# Designing a minibinder for bacteriophage Gp15 protein

The target is bacteriophage Gp15 protein from Eubacteriales.

Target sequence: MWYDLEYDRVLIEQSIAKQYRVLPSEQGDLRYSDWIKMVSGLMDDTPLGRIVMIRSETDKERIKNFSLEQRRIQSDWKRFRSQRLQHFDSNDYDKQMLALESMFASLAGGEKK

Starting binder sequence: SKERTRKLFDKFLELAEKLKNKGFVDAELYNEAKEAYDNGDIQKAARLSLKLLRAIKKAVFQSEEAKKIFHEMI

Modelled complex:
């Protein structure tokens, strides 16, 4: 996945306005299921489509020729994904693992065995 | 309560079995823990399950597949 529905909300609104001629102020009236289908149909000549093409580039020779802005677009996306994964993992994961560990320690007869 | 503890232990061993089947957890360690649990030796099953939990923590840290299985089961 090379975009995120919340992180890229402004790009998505601009792209829908360009491709389907629905103003950002009118997009809130769309059913969610229709809005998702419109997002998935966005073409590469839209603001989101251009950004996705940069994010998804893996050819090292093409990346070497990226402008400073194109490199920033890729690095910002990598940083966002990394931060989002770390937040998700640390909150719920730690609590669940601690609860399991405490349960087994108690059943094993107390402290450190 | 004992019933909540038993249900959570059951669920944990089900998770450990799925991860064993995917190669994330040692099969012999799982089998020993499961056997002890089924025989009612809860102290032994819990000690073995601490070892299983260590392996599961490593698998979840290293693998998106293991992480997804953990989230679905727990």
């Amino acid at each position: 996945m090379w975009y995120d529905l919340e992180y890229d909300r402004v790009l998505i609104e601009q792209s829908i306005a360009k491709q389907y001629r629905v103003l950002p102020s009118e997009q809130g009236d769309l059913r969610y299921s229709d809005w998702i289908k419109m997002v998935s149909g966005l073409m590469d000549d839209t603001p989101l489509g251009r950004i996705v093409m940069i994010r998804s580039e893996t050819d090292k020779e093409r990346i070497k020729n990226f402008s400073l802005e194109q490199r920033r677009i890729q690095s910002d996306w990598k940083r966002f994904r990394s931060q989002r994964l770390q937040h998700f993992d640390s909150n719920d994961y730690d609590k669940q693992m601690l609860a399991l560990e405490s349960m087994f320690a108690s059943l094993a007869g107390g402290e450190k065995k | 309560s004992k019933e909540r503890t038993r249900k959570l232990f059951d669920k944990f061993l089900e998770l450990a079995e799925k991860l064993k089947n995917k190669g994330f957890v040692d099969a012999e360690l799982y089998n020993e823990a499961k056997e002890a649990y089924d025989n009612g030796d809860i102290q032994k099953a819990a000690r073995l399950s601490l070892k299983l939990l260590r392996a599961i923590k490593k698998a979840v840290f290293q693998s998106e597949e293991a992480k997804k299985i953990f989230h679905e089961m727990i």

Every structure and binding change here is predicted by computation, not confirmed by measurement.

## Design 1: H71K and M73Y

Problem: What's the binding verdict on H71K with M73Y, in the binder's fourth helix?

Solution: Indifferent: no real change is predicted. Lys71 rests against target Phe88, which His71 only grazes, but neither methionine nor tyrosine at 73 finds a steady partner. The starting binder remains the current lead.

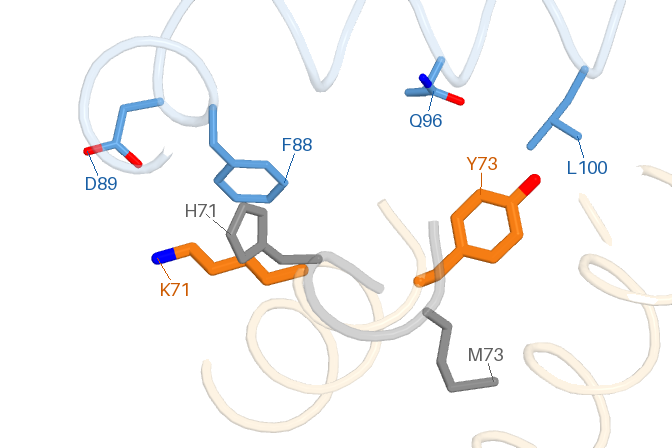
H71K and M73Y near target Phe88, Gln96 and Leu100, with old side chains gray, new ones orange and target residues blue. Only one of the repeated predictions is pictured each time, with dashes for its possible hydrogen bonds; a bond that most other predictions lack is treated as absent in the text.

## Design 2: L8A and F70W

Problem: Indicate whether L8A in the first helix, with F70W in the fourth, raises, lowers or preserves binding.

Solution: The pair preserves predicted binding and is not kept. The smaller Ala8 still touches target Met103 but loses Leu100. The larger Trp70 reaches that leucine, keeps Met97 and hydrogen-bonds to Gln96. The binder shifts, breaking its Lys57 salt bridge to target Glu101, so gains and losses may cancel.

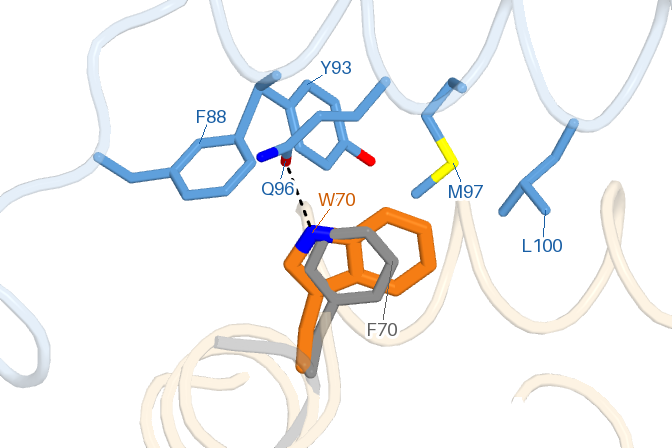
F70W near target Gln96, Met97 and Leu100.

## Design 3: K2N and E3I

Problem: Quick question: do K2N and E3I, at the binder's N-terminus, improve binding?

Solution: No, predicted binding stays about the same. Neither position touches the target steadily before or after, and the current lead stands.

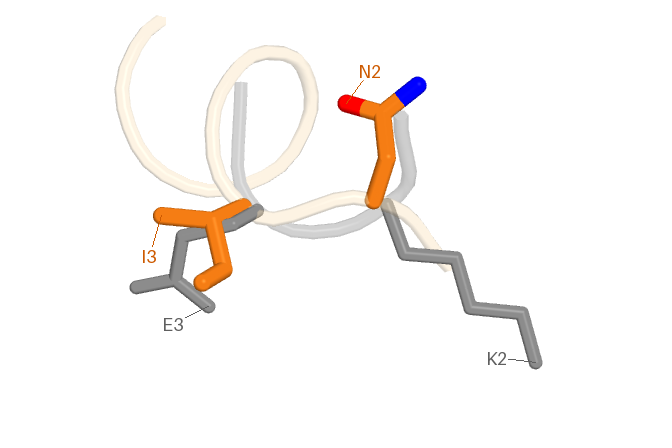
E3I and K2N, with no target residue near enough to draw.

## Design 4: K2N and R4L

Problem: Does K2N in the N-terminal loop, with R4L in the first helix, enhance binding?

Solution: Yes, it greatly enhances predicted binding, and this design becomes the current lead. The binder shifts, and both previously idle positions engage. Asn2 hydrogen-bonds to the backbone of target Leu42 and touches Met43, while Leu4 nestles against target Leu42, Met43 and Val52. The binder's Glu3 adds a backbone hydrogen bond to target Asp44. A short amide and a hydrophobic side chain plausibly suit this greasy patch and its exposed backbone better than long, charged ones.

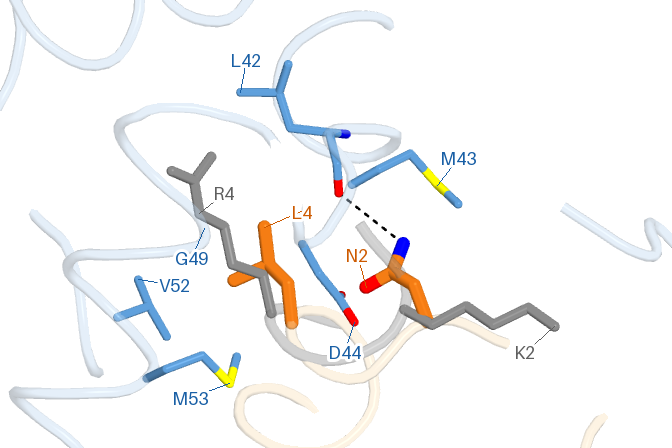
R4L and K2N beside target Leu42, Met43, Asp44 and Val52.

## Design 5: A46V and I74Y

Problem: In the computational model, do A46V in the third helix and I74Y at the C-terminus tighten or loosen the complex?

Solution: They loosen the modelled complex greatly and are dropped. Val46 keeps target Phe104 and Leu107 but loses Ala108. Tyr74 trades target Gln96 for Leu100 and loses the backbone hydrogen bond to Arg81. The binder's N-terminal contacts also thin out. Either larger side chain could be responsible.

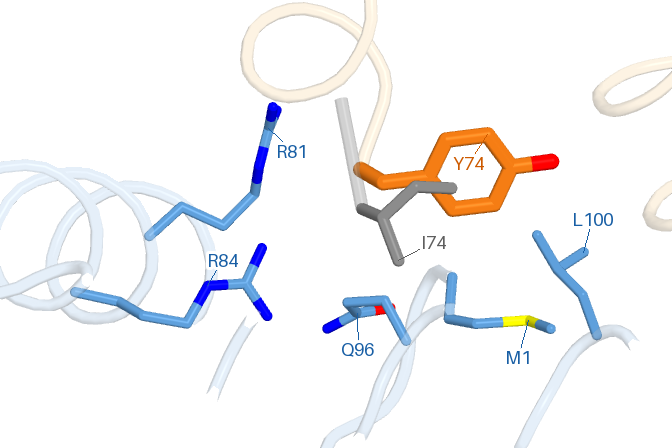
I74Y among target Met1, Arg81, Arg84, Gln96 and Leu100.

## Design 6: N2K

Problem: Would N2K, restoring the loop's original lysine, be preferred over the current lead?

Solution: No, the current lead is predicted to bind far better. Lys2 makes none of asparagine's contacts, and the binder's Leu4 also lets go of target Leu42 and Met43. Asn2 therefore appears to anchor this end, although design 3 suggests it needs suitable neighbours.

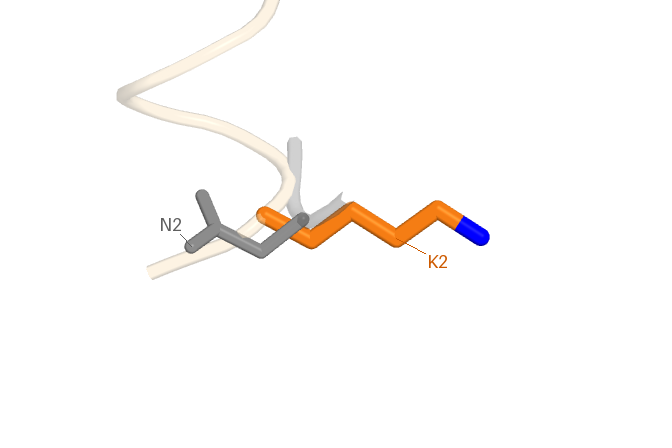
N2K, with no target residue near enough to draw.

## Design 7: K7N and H71K

Problem: What's the binding verdict on K7N in the first helix with H71K in the fourth?

Solution: Unfavorable: much weaker predicted binding, so neither is kept. Asn7 loses lysine's contacts with target Met53 and Ser56. In the current lead, His71 hydrogen-bonds to target Arg84 and lies against Leu85 and Phe88, whereas Lys71 only brushes Tyr93. The binder shifts and its Asn2 comes free. With both ends disturbed, the blame cannot be divided.

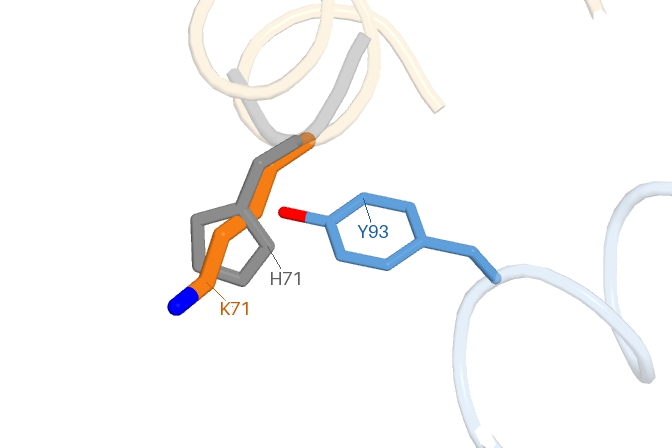
H71K near target Tyr93.

## Design 8: K7L

Problem: Indicate whether K7L alone raises, lowers or preserves binding.

Solution: It lowers predicted binding sharply and is discarded. Leu7 keeps target Ser56 but loses Met53, and the N-terminal hydrogen bonds to target Leu42 and Asp44 disappear. Lysine's long, flexible chain may provide a reach that branched leucine lacks.

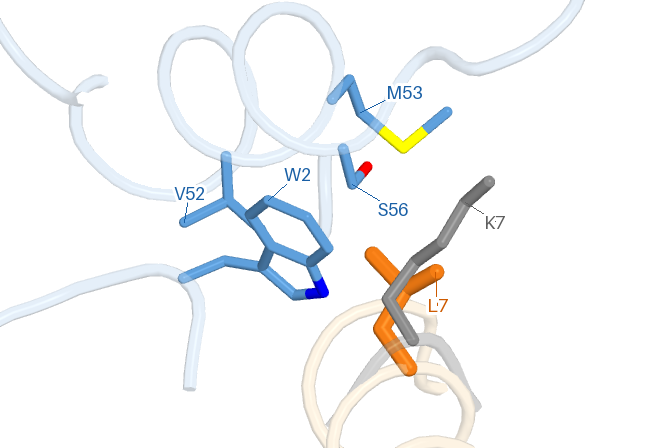
K7L near target Trp2, Val52, Met53 and Ser56.

## Design 9: L4R and K7E

Problem: Quick question: do L4R and K7E, both in the first helix, improve binding?

Solution: No, predicted binding is far worse, and the current lead stands. Arg4 leaves the target's Leu42, Met43 and Val52 patch, Glu7 leaves Met53 and Ser56, and the binder shifts. Charged arginine is probably a poor match for that hydrophobic patch, though its effect is not isolated.

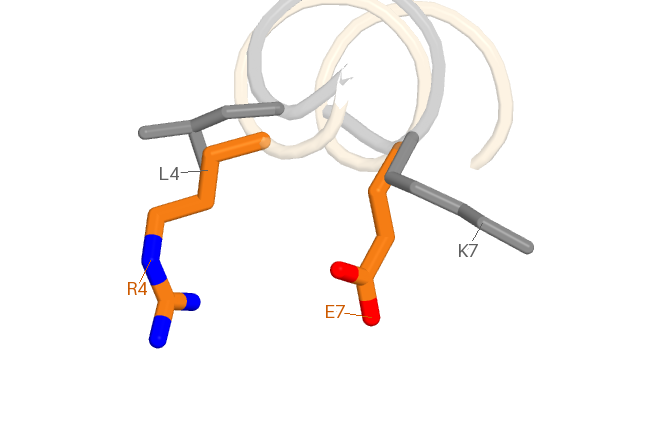
L4R and K7E, with no target residue near enough to draw.

## Design 10: K57M

Problem: Does K57M, in the third helix, enhance binding?

Solution: No, it greatly reduces predicted binding and is not kept. Met57 still touches target Met97 but, being uncharged, cannot form lysine's salt bridge with Glu101. That probably explains much of the decline, although design 2 tolerates losing the bridge in a different pose.

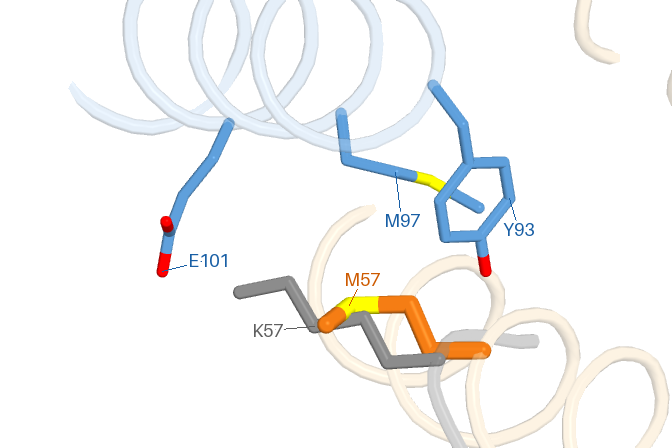
K57M near target Tyr93, Met97 and Glu101.

## Design 11: L4N and K67Y

Problem: In the computational model, do L4N in the first helix and K67Y in the fourth tighten or loosen the complex?

Solution: They loosen the modelled complex greatly and are dropped. Polar Asn4 abandons leucine's hydrophobic patch, and the binder's Asn2 detaches as the pose shifts. Tyr67 contacts target His87 and Phe88 instead of Tyr93. Either mutation may contribute, but a polar residue at 4 again accompanies a released N-terminus.

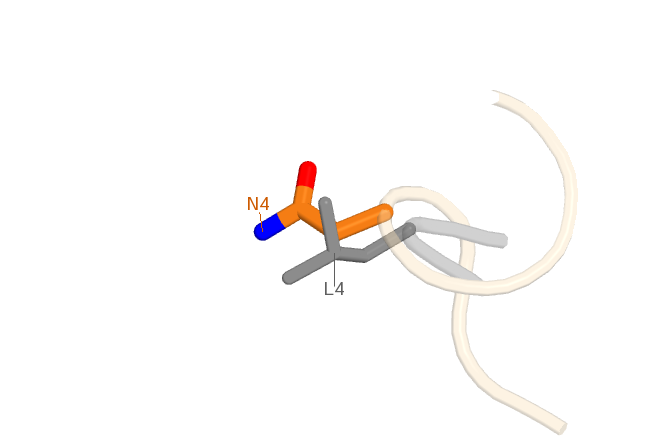
L4N, with no target residue near enough to draw.

## Design 12: E72S and M73D

Problem: Would E72S with M73D, in the fourth helix, be preferred over the current lead?

Solution: No, the current lead is predicted to bind far better. The shorter Ser72 keeps its backbone hydrogen bond to target Arg81 but loses Leu85. Asp73 merely grazes target Met1 and Arg81, both of which Met73 holds through backbone hydrogen bonds. Short polar side chains may seat this end poorly.

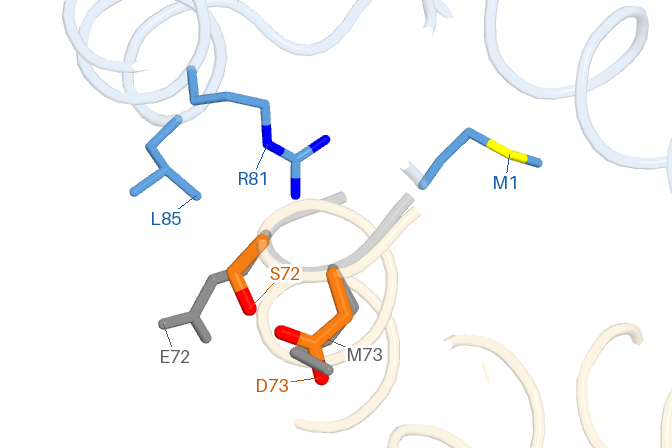
E72S and M73D near target Met1, Arg81 and Leu85.

## Design 13: M73Y

Problem: What's the binding verdict on M73Y alone, in the fourth helix?

Solution: Favorable: stronger predicted binding, making this design the current lead. Tyr73 preserves the backbone hydrogen bonds to target Met1 and Arg81 and adds packing against Met1 and Leu100, plausibly through its broad ring. The mutation makes no steady contact in design 1, so its value seems to depend on the pose adopted in design 4.

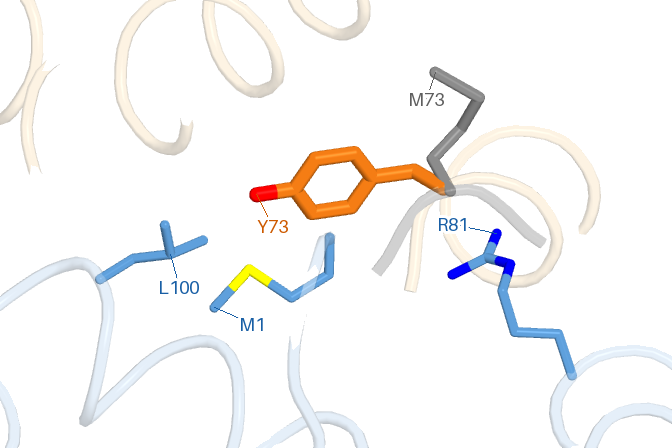
M73Y beside target Met1, Arg81 and Leu100.

## Design 14: S49K and F70V

Problem: Indicate whether S49K in the third helix, with F70V in the fourth, raises, lowers or preserves binding.

Solution: The pair lowers predicted binding sharply and is discarded. In the current lead, Ser49 touches target Phe104, and Phe70 touches Tyr93 and Met97. The variant cannot be placed reliably, so crowding of target Phe104 by lysine is only a guess.

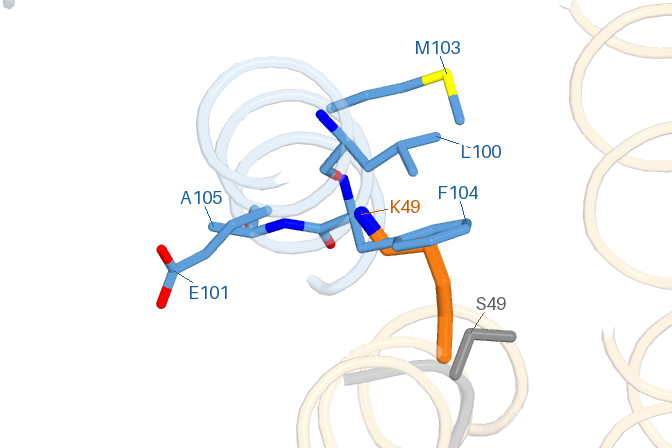
S49K, overlaid on the earlier pose, near target Leu100, Glu101 and Phe104.

## Design 15: K7V and K67F

Problem: Quick question: do K7V in the first helix and K67F in the fourth improve binding?

Solution: No, predicted binding is far worse, and neither is kept. Lys7 contacts target Trp2, Met53 and Ser56, while Lys67 lies against Tyr93. The variant's placement is too uncertain to show what replaces those contacts, but the result fits earlier losses at position 7.

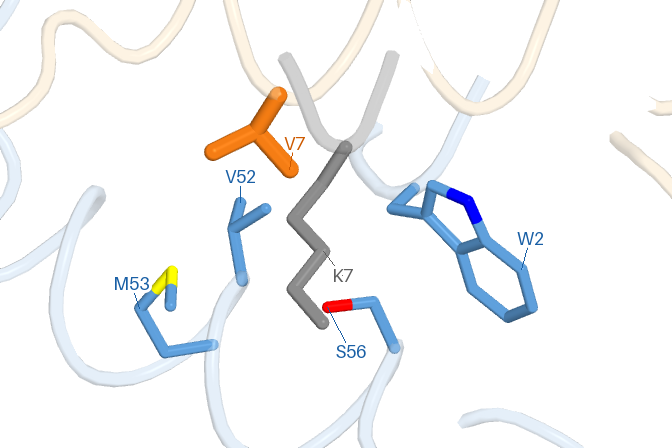
K7V near target Trp2, Val52, Met53 and Ser56.

## Design 16: R47K and F70G

Problem: Does R47K in the third helix, with F70G in the fourth, enhance binding?

Solution: Yes, it enhances predicted binding, and both mutations enter the current lead. Lys47 touches target Ala108 just as arginine does. Gly70 loses target Met97 and scarcely reaches Tyr93, while the binder's Ile74 gains Met97. Removing the ring may let the tail settle, but the contacts do not clearly explain the gain, and neither mutation is tested alone.

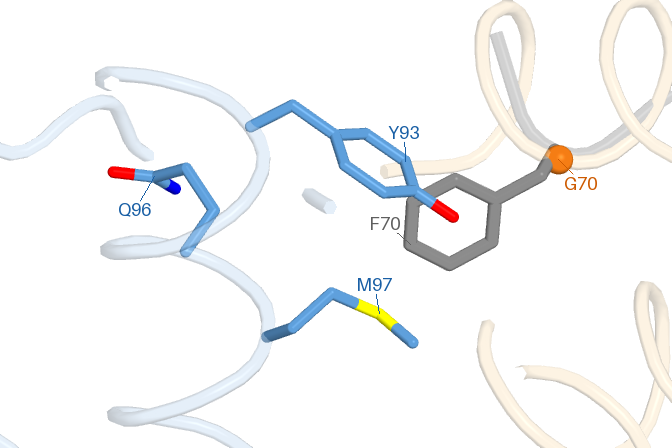
F70G near target Tyr93, Gln96 and Met97.

## Design 17: I74M

Problem: In the computational model, does I74M at the C-terminus tighten or loosen the complex?

Solution: It loosens the modelled complex greatly and is dropped. Met74 retains target Tyr93, Gln96 and Met97 but loses the backbone hydrogen bond to Arg81. The binder shifts, and its distant Glu3 releases target Asp44. Isoleucine's compact, branched shape may help position the whole binder.

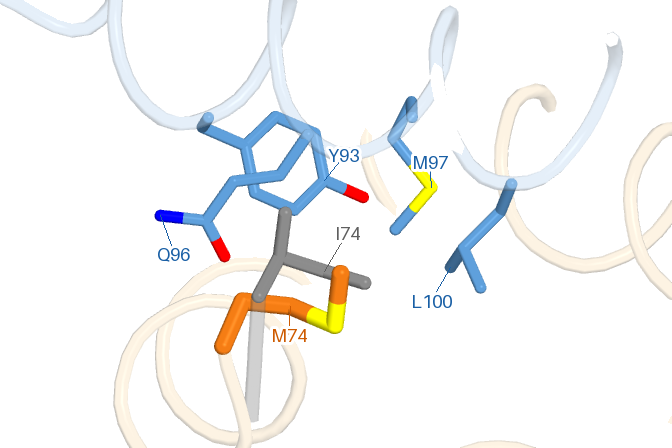
I74M near target Tyr93, Gln96, Met97 and Leu100.

## Design 18: S49T and H71W

Problem: Would S49T in the third helix, with H71W in the fourth, be preferred over the current lead?

Solution: No, the current lead is predicted to bind better. Thr49 touches target Phe104 as serine does. Trp71 extends histidine's contacts with target Phe88 and Tyr93 to include Arg84, Leu85 and Asp92, yet the binder's Leu4 loses target Met43. A broader local footprint evidently need not improve the whole complex.

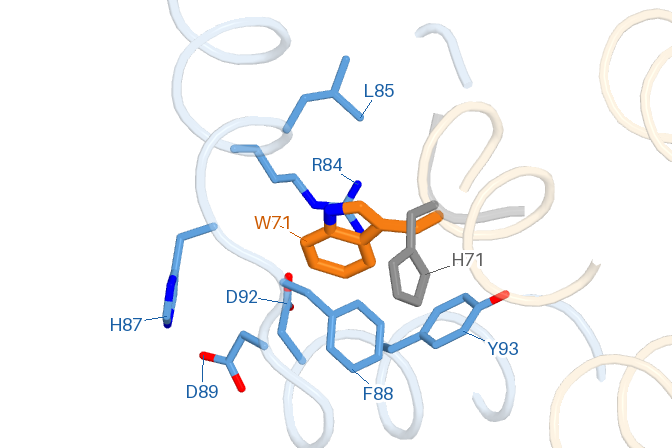
H71W among target Arg84, Leu85, Phe88, Asp92 and Tyr93.

## Design 19: Q43L and I74L

Problem: What's the binding verdict on Q43L in the third helix with I74L at the C-terminus?

Solution: Unfavorable: much weaker predicted binding, so neither is kept. Leu43 settles against target Ala108, which glutamine only brushes. Leu74 adds target Leu100, but its backbone bonds to Gln96 instead of Arg81. The binder shifts and its N-terminal contacts erode, echoing design 17, though Q43L may also contribute.

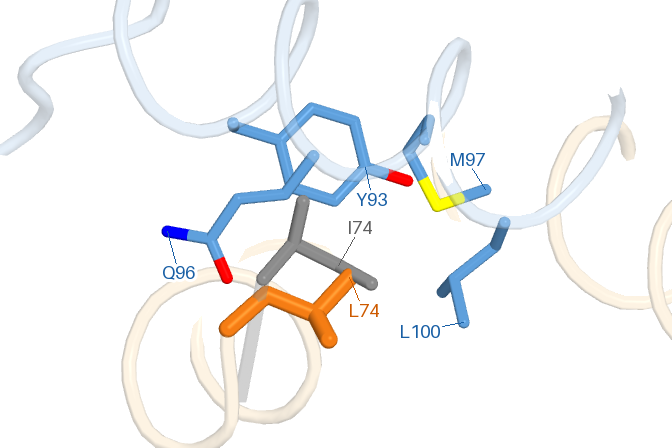
I74L near target Tyr93, Gln96, Met97 and Leu100.

## What the target wants

Design 16 is the overall best, carrying K2N, R4L, R47K, F70G and M73Y. It has a confidently modelled interface and is predicted to bind far better than the starting binder.

Final binder sequence: SNELTRKLFDKFLELAEKLKNKGFVDAELYNEAKEAYDNGDIQKAAKLSLKLLRAIKKAVFQSEEAKKIGHEYI

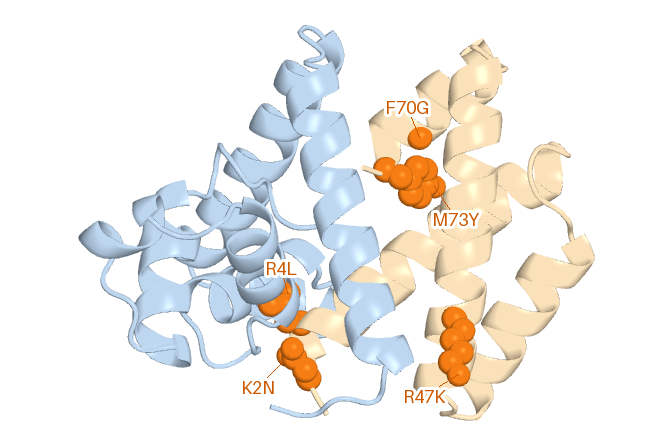
The final complex, with the target pale blue, the binder pale orange and mutated side chains as orange spheres.

The predictions favor a central hydrophobic face anchored at both ends. In the centre, the binder's Phe9, Phe12, Ile42, Ala46, Ser49 and Leu50 gather around target Phe104 and Leu107, while positively charged Lys57 pairs with target Glu101. Enlarging binder positions 46 or 49 appears only in poorer designs, though always alongside another mutation.

At the binder's N-terminus, the predictions favor hydrogen-bonding Asn2 and hydrophobic Leu4 against target Leu42, Met43 and Asp44, with long Lys7 reaching target Met53. At its C-terminus, they favor aromatic Tyr73 beside target Met1 and branched Ile74 against target Tyr93, Gln96 and Met97, with backbone hydrogen bonds to target Arg81. Binder position 70 needs no large side chain in this pose.

The predictions argue against lysine at binder position 2, polar residues at 4, removing the charge at 57, and replacing Lys7 or Ile74. They also discourage gaining local contacts at the expense of either anchor.